The target was the transposon-encoded protein TnpV from Oscillospiraceae.

Target sequence: MSRYKSEQTAYNSLKKKYVPLWSLDTNTVTVTHFNSDTLAVESKTYSTDFIRYHLHFSDSHCSDRLRRLVNEGKIMKYLDDMELKVSEAITRQVELWKQNDSCYQKAVLSGDAEKLLGLENCFISMAREIIFECMVYI

Starting nanobody, numbered sequentially along the chain: QLQLVESGGGLVQAGGSMRLSCAASRNIALMIMGWHRQAPGKQRELVAKIRAPMQIYADSVKGRFTISRDNTKNTVYLQMNSLKVEDTAVYYCAANDNLLKTDYWGQGTQVTVSS

Here is the predicted structure of the unmutated complex.
């Protein structure tokens, strides 16, 4: 696992040295931004498991993409967008299966709450498998 | 992020009814949605939560309040009937997103029940 630092740096008077404007640590799943105008350091650590999986995959197979995103200051938005896109894809897939699955529809008609919740959880697991192959391990 | 915006609060006389709405900025179909409230000087407490078909209510509001959701509008409702002065509080919409492992809160709407 690797650390990525932007080539662009700025002086941090609090640390009395030049620091990268952007950095990504794929091991801690943390993006750090130094705002040279305010001297603020902003960090975001991603706790979502598929962001960790994506970063590990990208570090191994697409490291130039990570380097470019960090250098251009786009890495945080890229990961934030990834979180939303994957979440929405899983949600949409699960809702489509609810609308079309005969076992689910039978459980709705019978009012079987335990089966409805169990099928929803199964759909989430299945959607994660499909969506991760298409959107996370790329 | 998810934005939650509450509306429908205000002043109402005891015995009256009020409906709160919570509009979400994106799809909430797989989330656990809920309402919490905080009266002055008290801790925030759960009022109702919903993960269809399951609904859970605080004992103090059972039979008077109803939580519902409309996933096509990404909106959650709290119908409050037979309001009492002790229901006076700031009401917060909450979402638990297990896919992103994050809780979201709205800014709250004031409900004041006058005697």
């Amino acid at each position: 696992m690797s650390r990525y630092k932007s080539e662009q740096t700025a002086y941090n008077s609090l640390k009395k040295k030049y620091v990268p404007l952007w950095s990504l640590d794929t091991n801690t799943v943390t993006v750090t931004h130094f705002n040279s105008d305010t001297l603020a350091v902003e960090s975001k650590t991603y706790s979502t498991d598929f962001i960790r999986y994506h970063l590990h995959f990208s570090d191994s197979h697409c490291s130039d993409r990570l380097r470019r995103l960090v250098n251009e200051g786009k890495i945080m938005k890229y990961l934030d967008d990834m979180e939303l896109k994957v979440s929405e894809a899983i949600t949409r897939q699960v809702e489509l299966w609810k609308q079309n699955d005969s076992c689910y529809q039978k459980a709705v008609l019978s009012g079987d709450a335990e089966k409805l919740l169990g099928l929803e959880n199964c759909f989430i697991s299945m959607a994660r498998e499909i969506i991760f192959e298409c959107m996370v391990y790329i | 992020q998810l934005q939650l915006v509450e509306s429908g609060g205000g002043l109402v006389q005891a015995g009256g009814s009020m409906r709160l709405s919570c509009a979400a900025s994106r799809n909430i179909a797989l989330m656990i949605m809920g309402w919490h409230r905080q009266a002055p000087g008290k801790q925030r407490e759960l009022v109702a939560k919903i993960r269809a078909p399951m609904q859970i209510y605080a004992d103090s509001v059972k039979g008077r309040f109803t939580i519902s959701r409309d996933n096509t509008k990404n909106t959650v409702y709290l119908q409050m009937n037979s309001l009492k002065v002790e229901d006076t509080a700031v009401y917060y919409c909450a979402a638990n997103d297990n896919l992103l492992k994050t809780d979201y809160w709205g800014q709250g709407t004031q409900v004041t029940v006058s005697s």

All structures and binding effects described here were computed, not measured.

Step 1 introduced P53V into CDR2 of the starting nanobody, and the variant was predicted to bind worse. The binder's Pro53 had rested against Ala113 and Leu116, a hydrophobic patch on a target helix. With valine there, the nanobody could not be placed reliably on the target, so there were no new contacts to compare. Valine is nonpolar and close to proline in size, but lacks the ring that restrains the backbone. That restraint may have mattered in the starting design, although the contacts did not establish a cause. The starting sequence remained the template, the design on which the next mutation was made.

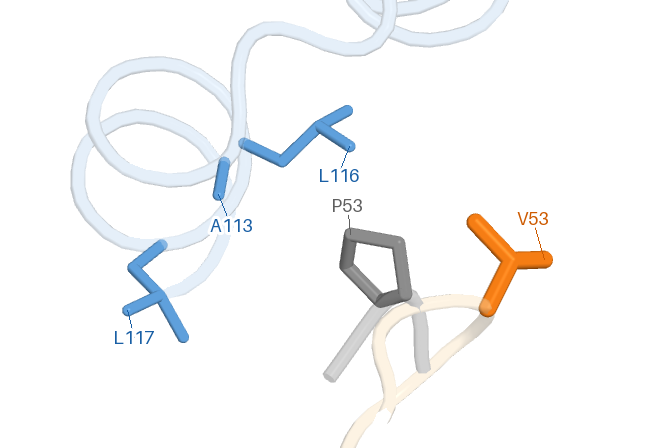
P53V beside target residues Ala113, Leu116 and Leu117, with the old side chain in gray, the new one in orange and the target's residues in blue. In every panel, a dashed line is a polar contact in that particular model; the discussion ignores those that don't recur across predictions.

Step 2 made the mutation T102R in CDR3, and predicted binding was much stronger. Thr102 had made no lasting contact with the target. The longer, positively charged arginine reached the target's helical Glu83 and formed a salt bridge, while nearby the binder's Leu100 gained a contact with target Thr48. Arg102 also came close to the target's Lys44, a like charge, but any repulsion was apparently outweighed. The likeliest reading was that an idle position had become a charged anchor, next to a leucine that already touched the same glutamate. T102R was carried into the template.

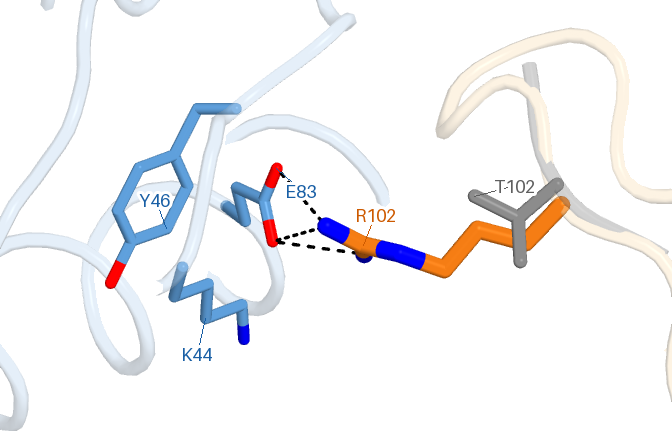
T102R with the target's Lys44, Tyr46 and Glu83.

In step 3, L100I in CDR3 made the modelled interaction weaker. The binder's Leu100 had fitted among Thr48, Phe50, Glu83 and Ser87 of the target. Isoleucine stayed against Thr48, Phe50 and Glu83 and added a backbone hydrogen bond to Thr48, but no longer reached Ser87. The two side chains have the same volume and similar hydrophobicity, and differ in that isoleucine branches nearer the backbone. The site therefore seemed sensitive to shape, with the new hydrogen bond failing to make up for the altered fit. The template kept leucine.

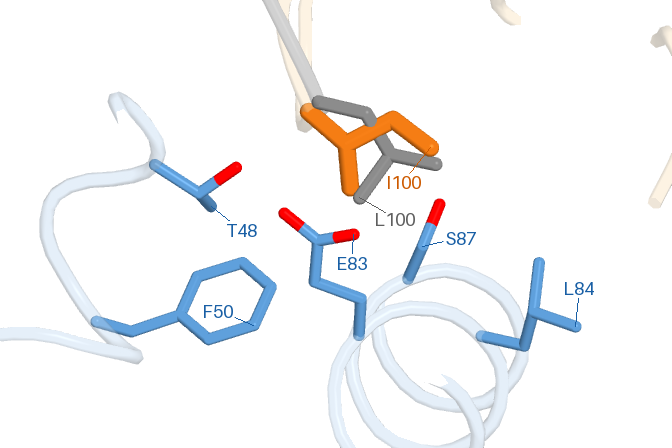
L100I among target residues Thr48, Phe50, Glu83, Leu84 and Ser87.

Step 4 applied the same exchange to the neighbouring CDR3 position, L99I, and predicted binding was essentially unchanged. Leu99 had leaned on the target's Ile90, and isoleucine touched both Ile90 and Ser87, one helical turn apart. Several contacts shifted elsewhere. Target Ala113 was now met by the binder's Met54 instead of Pro53, binder Leu100 lost target Thr48, and binder Arg102 was no longer close to target Lys44. These small gains and losses may have cancelled out. Position 99 evidently accepted a change in branching more readily than position 100, but the mutation offered no advantage and was not kept.

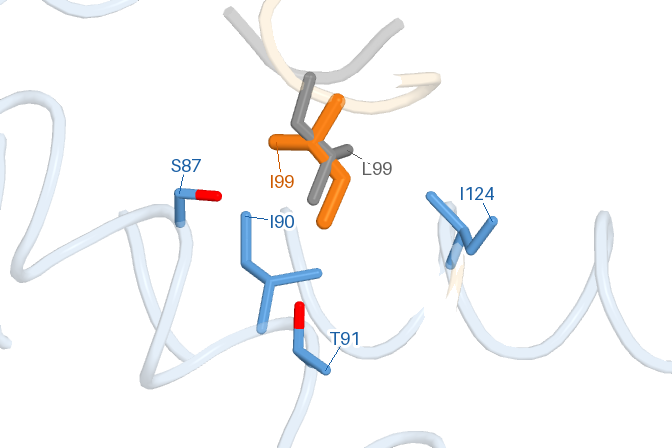
L99I with Ser87, Ile90, Thr91 and Ile124 of the target.

Step 5 combined P53Q + L99I, in CDR2 and CDR3, and the variant was predicted to bind about as well as the template. In the template, Pro53 lay against the target's Ala113, Leu116 and Leu117, of which glutamine retained only Leu116. The binder's Ile99 again added target Ser87 to its contact with Ile90, and binder Leu100 again lost target Thr48. Since L99I alone had been neutral, the result suggested that a polar residue with a smaller footprint cost little at position 53 in this template. Neither mutation was carried forward.

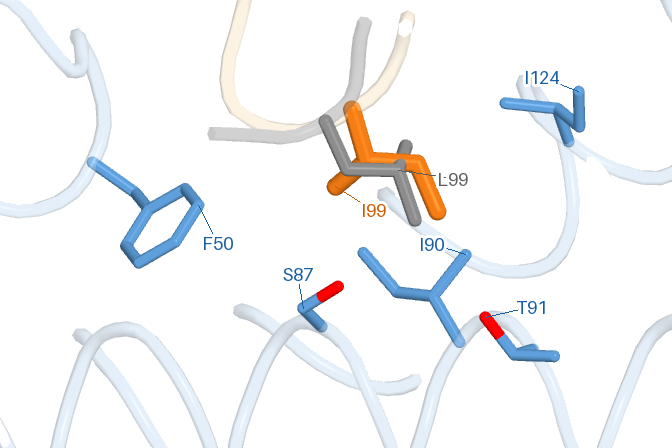
The L99I mutation of this pair, shown with target residues Phe50, Ser87, Ile90, Thr91 and Ile124.

Step 6 reversed a CDR3 charge with R102D, and the modelled interface deteriorated sharply. Arg102 had paired with the target's Glu83 while lying near its Lys44. The aspartate variant gave no dependable bound structure. An acidic residue might in principle have suited the lysine, but aspartate is short, cannot form the bridge to Glu83 and would repel that glutamate if it came close. Together with step 2, this pointed to Glu83 as the more important of the two target charges. Arg102 stayed in the template.

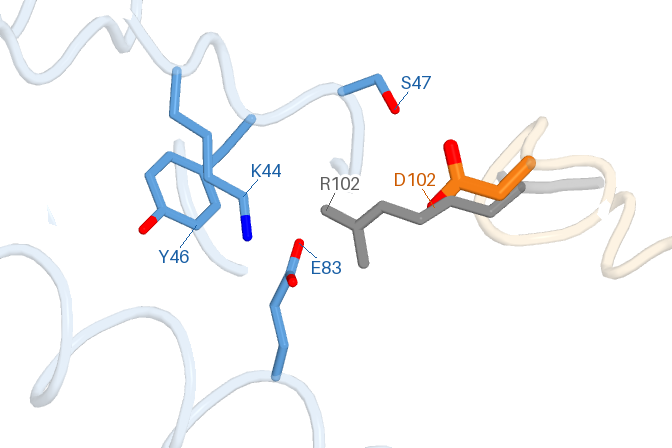
R102D laid onto the template's pose, with the target's Lys44, Tyr46, Ser47 and Glu83.

With R51Y + P53D, both in CDR2, step 7 gave far weaker predicted binding. The binder's Arg51 had used both parts of its side chain on one target helix, lying against Leu117 while forming a salt bridge with Glu120 and a hydrogen bond to Asn121. Binder Pro53 had covered the adjacent Ala113, Leu116 and Leu117 of the target. The variant's position on the target was too uncertain for contacts to be assigned. Tyrosine could not replace the salt bridge, and aspartate would have brought a negative charge to a nonpolar patch not far from Glu120. Either could have done the damage, and the pair did not separate them. Both were dropped.

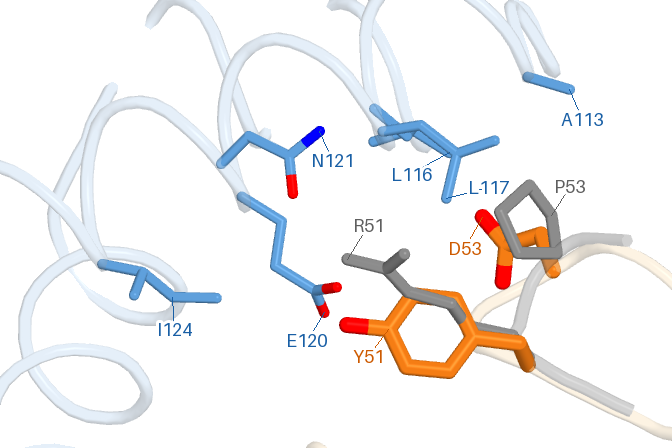
R51Y + P53D laid onto the template's pose, beside target residues Ala113, Leu116, Leu117, Glu120, Asn121 and Ile124.

Step 8 tested N27I in CDR1 and left the modelled interaction about as strong as before. Asn27 had touched the target's Thr91, whereas isoleucine spread across Glu88, Thr91 and Arg92 on the same helix. The added partners were charged residues, and a hydrophobic side chain probably gained little from lying across such a polar surface. A wider footprint was thus no guarantee of better predicted binding. The template retained Asn27.

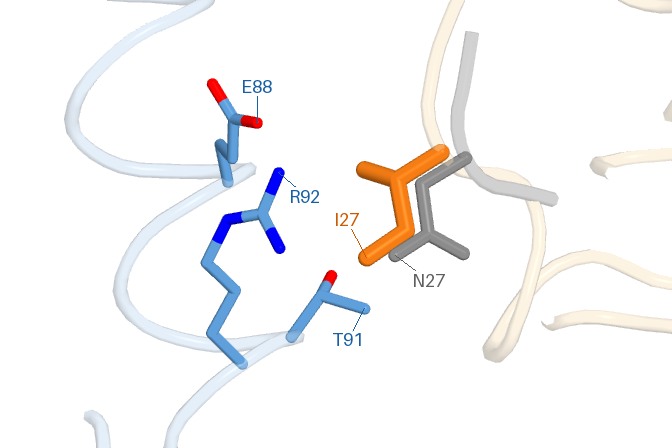
N27I next to the target's Glu88, Thr91 and Arg92.

Step 9 returned to P53V, now in the template carrying Arg102, and predicted binding hardly moved. Proline's contacts with target Ala113, Leu116 and Leu117 gave way to a glancing touch between valine and Leu116. As with glutamine in step 5, giving up much of this contact had little effect. The same mutation had been unfavorable in step 1, and the two backgrounds differed only at binder position 102. The salt bridge in CDR3 may therefore have held the complex well enough to absorb a small disturbance in CDR2. Pro53 was left in place.

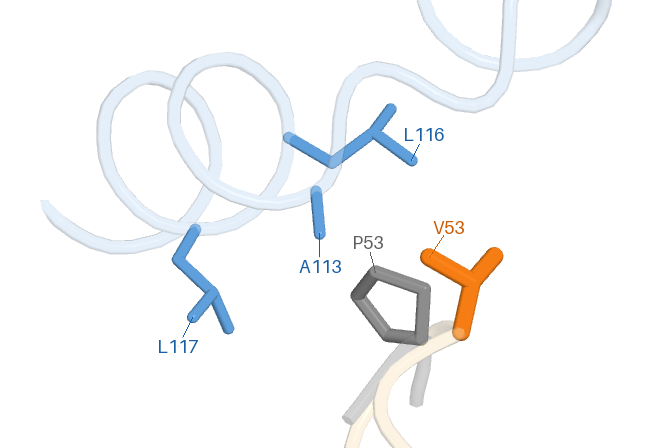
P53V with Ala113, Leu116 and Leu117 of the target.

In step 10, M54V + I56Y changed two CDR2 residues, and the modelled interface improved. Met54 had contacted the target's Leu117. The shorter, branched valine met both Leu117 and Ala113, while the binder's Pro53 gave up its own contact with Ala113. At binder position 56, neither isoleucine nor tyrosine engaged the target consistently. A compact valine may have fitted the helix surface better than a flexible methionine, but Tyr56 could also have acted through the shape of the loop, so neither mutation could be credited alone. Both entered the template.

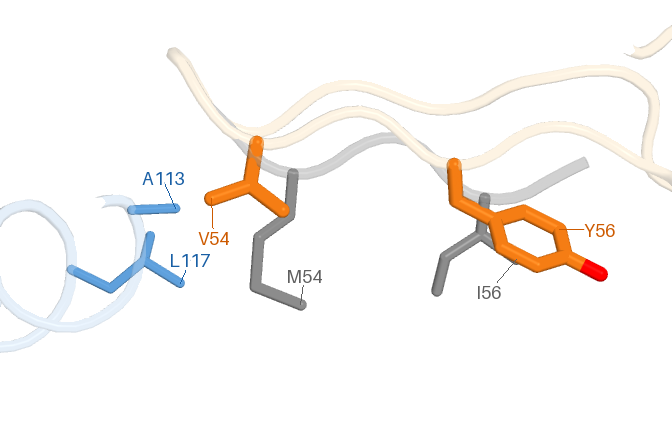
M54V + I56Y with target residues Ala113 and Leu117.

Step 11 placed Q55P between those two residues, and the nanobody was predicted to bind better. Neither Gln55 nor the proline that replaced it made a persistent contact with the target. The visible change was next door, where the binder's Val54 added target Leu116 to Ala113 and Leu117. Because proline limits the conformations open to the backbone, it plausibly held CDR2 in a shape that seated Val54 more fully on this hydrophobic patch. On that reading, the benefit was indirect. Q55P was carried forward.

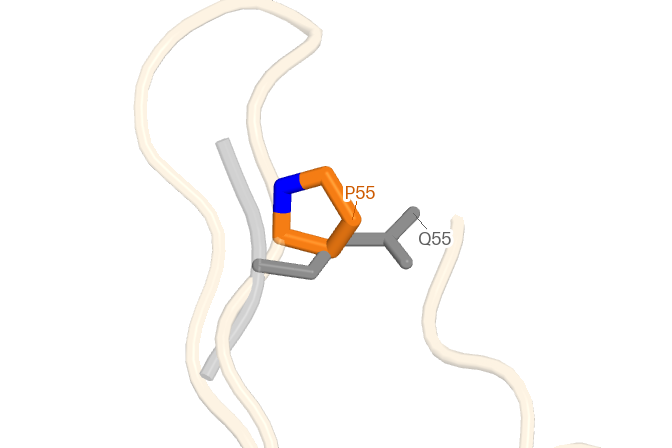
Q55P in the binder, with no target residue near enough to be drawn.

Step 12 paired V54A + R102L, in CDR2 and CDR3, and the modelled interaction got much weaker. Val54 had covered the target's Ala113, Leu116 and Leu117, and Arg102 had bridged to the target's Glu83. No trustworthy arrangement of the complex emerged for the variant. Alanine offered less nonpolar surface than valine, and leucine had no charge to pair with the glutamate, so two separate parts of the interface were probably undermined together. The result agreed with the earlier preference for arginine at position 102, although the share due to each mutation remained unknown. The template was unchanged.

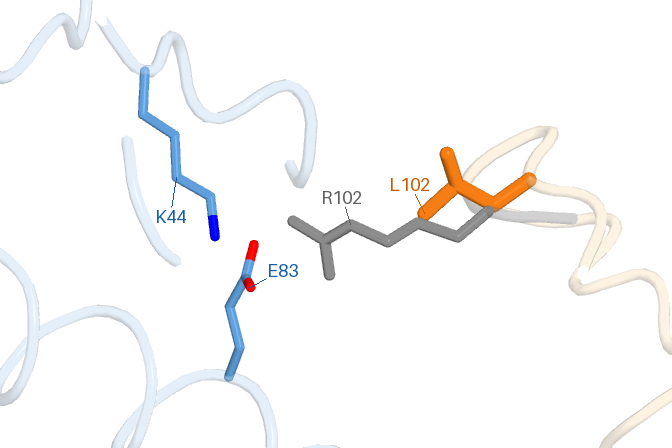
The R102L mutation of this pair, laid onto the template's pose with the target's Lys44 and Glu83.

Step 13 brought together P53V + L100F, and this variant was predicted to bind far worse. In CDR2, Pro53 had rested on target Leu116, which valine only grazed, and the binder's Val54 lost its contact with that leucine. In CDR3, phenylalanine kept the target's Glu83 and Ser87 but lost Thr48 and Phe50, both of which Leu100 had reached. A rigid aromatic ring may have been unable to settle into a site that had already disfavored isoleucine. The neutral result for P53V in step 9 made L100F the likelier cause, but CDR2 had changed since then and L100F was not tested alone. Neither mutation was kept.

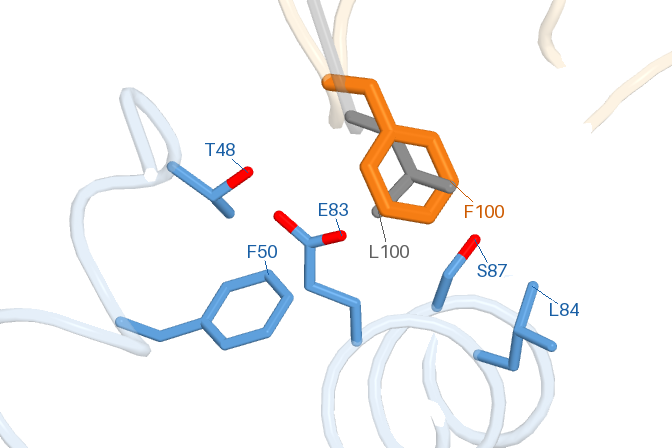
The L100F mutation of this pair among target residues Thr48, Phe50, Glu83, Leu84 and Ser87.

In step 14, the mutation was L99F in CDR3, and the modelled interface deteriorated greatly. In this template Leu99 lay against the target's Ser87 and Ile90. Phenylalanine kept both and also reached target Phe50 and Val86, while over in CDR2 the binder's Val54 lost target Leu116. The local contacts did not account for so large a decline. Since the equally sized isoleucine had been tolerated in place of leucine, one possibility was that the bulkier ring shifted the nanobody and spoiled its fit elsewhere. Leu99 was retained.

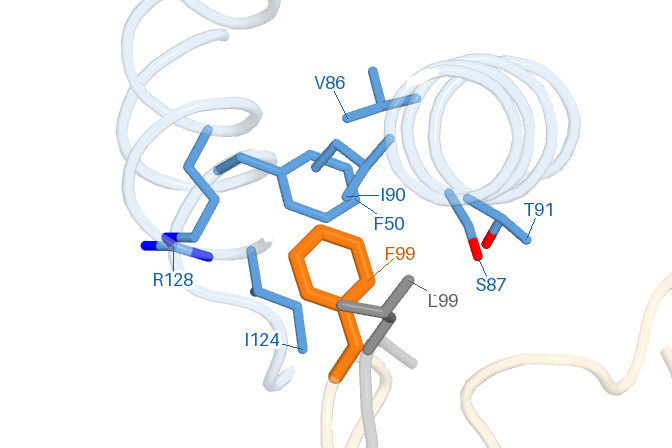
L99F with the target's Phe50, Val86, Ser87, Ile90, Thr91, Ile124 and Arg128.

Step 15 shortened a CDR1 side chain with L30V, and predicted binding was much weaker. Leu30 had nestled between two helical stretches of the target, touching Thr91 and Val94 on one side and Glu120 and Ile124 on the other. With valine, the calculation did not settle on a credible binding mode. Valine is also hydrophobic, but it is one carbon smaller and branches next to the backbone, so it probably could not reach far enough to fill this groove. The mutation was discarded.

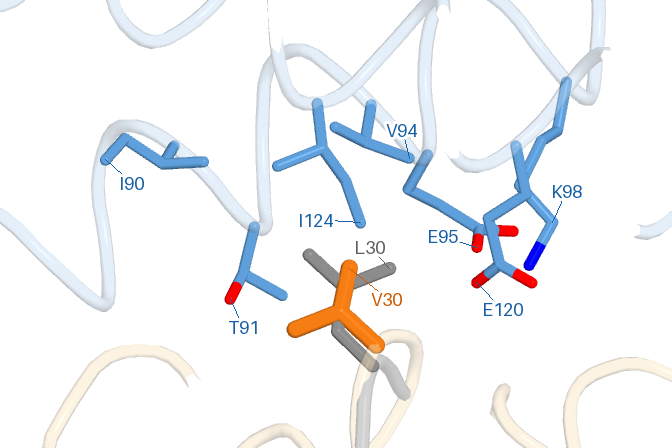
L30V with target residues Ile90, Thr91, Val94, Glu95, Lys98, Glu120 and Ile124.

The best design of the series was the template from step 11, carrying M54V + Q55P + I56Y + T102R. It was predicted to bind far better than the starting nanobody, and its interface was modelled with confidence.

Final sequence: QLQLVESGGGLVQAGGSMRLSCAASRNIALMIMGWHRQAPGKQRELVAKIRAPVPYYADSVKGRFTISRDNTKNTVYLQMNSLKVEDTAVYYCAANDNLLKRDYWGQGTQVTVSS

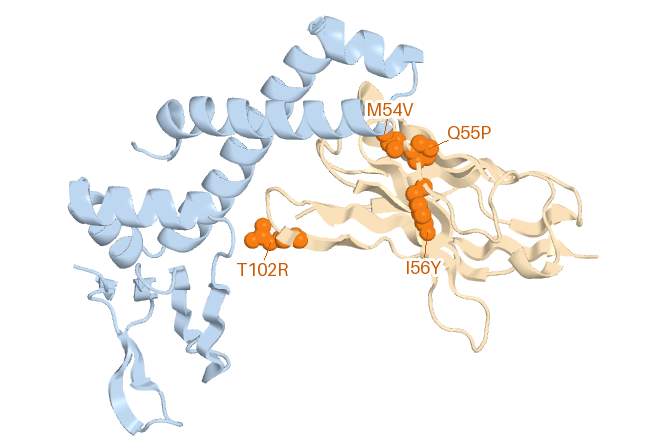
The whole final complex, with the target in pale blue, the binder in pale orange and the side chains that differ from the start as orange spheres.

Overall, the predictions favored a binder that met the helices of TnpV with closely fitted aliphatic side chains and paired arginines with their glutamates. The clearest charged anchor was binder Arg102 against target Glu83, where both threonine and aspartate did far worse. Binder Arg51 made a similar bridge to target Glu120, with a hydrogen bond to Asn121, and appeared worth keeping, although it was changed only as part of a pair. Leucine was favored at binder position 30, between target Val94 and Ile124, and at position 100, between target Phe50 and Ser87. Binder position 99 accepted leucine or isoleucine against target Ile90. In CDR2, the preferred combination was Val54, Pro55 and Tyr56, with the valine covering the target's Ala113, Leu116 and Leu117.

Binder position 27 allowed some freedom, as did position 53 in some designs carrying Arg102. The predictions argued against removing either arginine, putting an acidic residue opposite target Glu83, shortening binder Leu30, changing the branching of Leu100, or introducing phenylalanine at position 99 and probably at position 100. On this target, side chains of suitable shape and charge counted for more in predicted binding than those that simply touched more of the surface.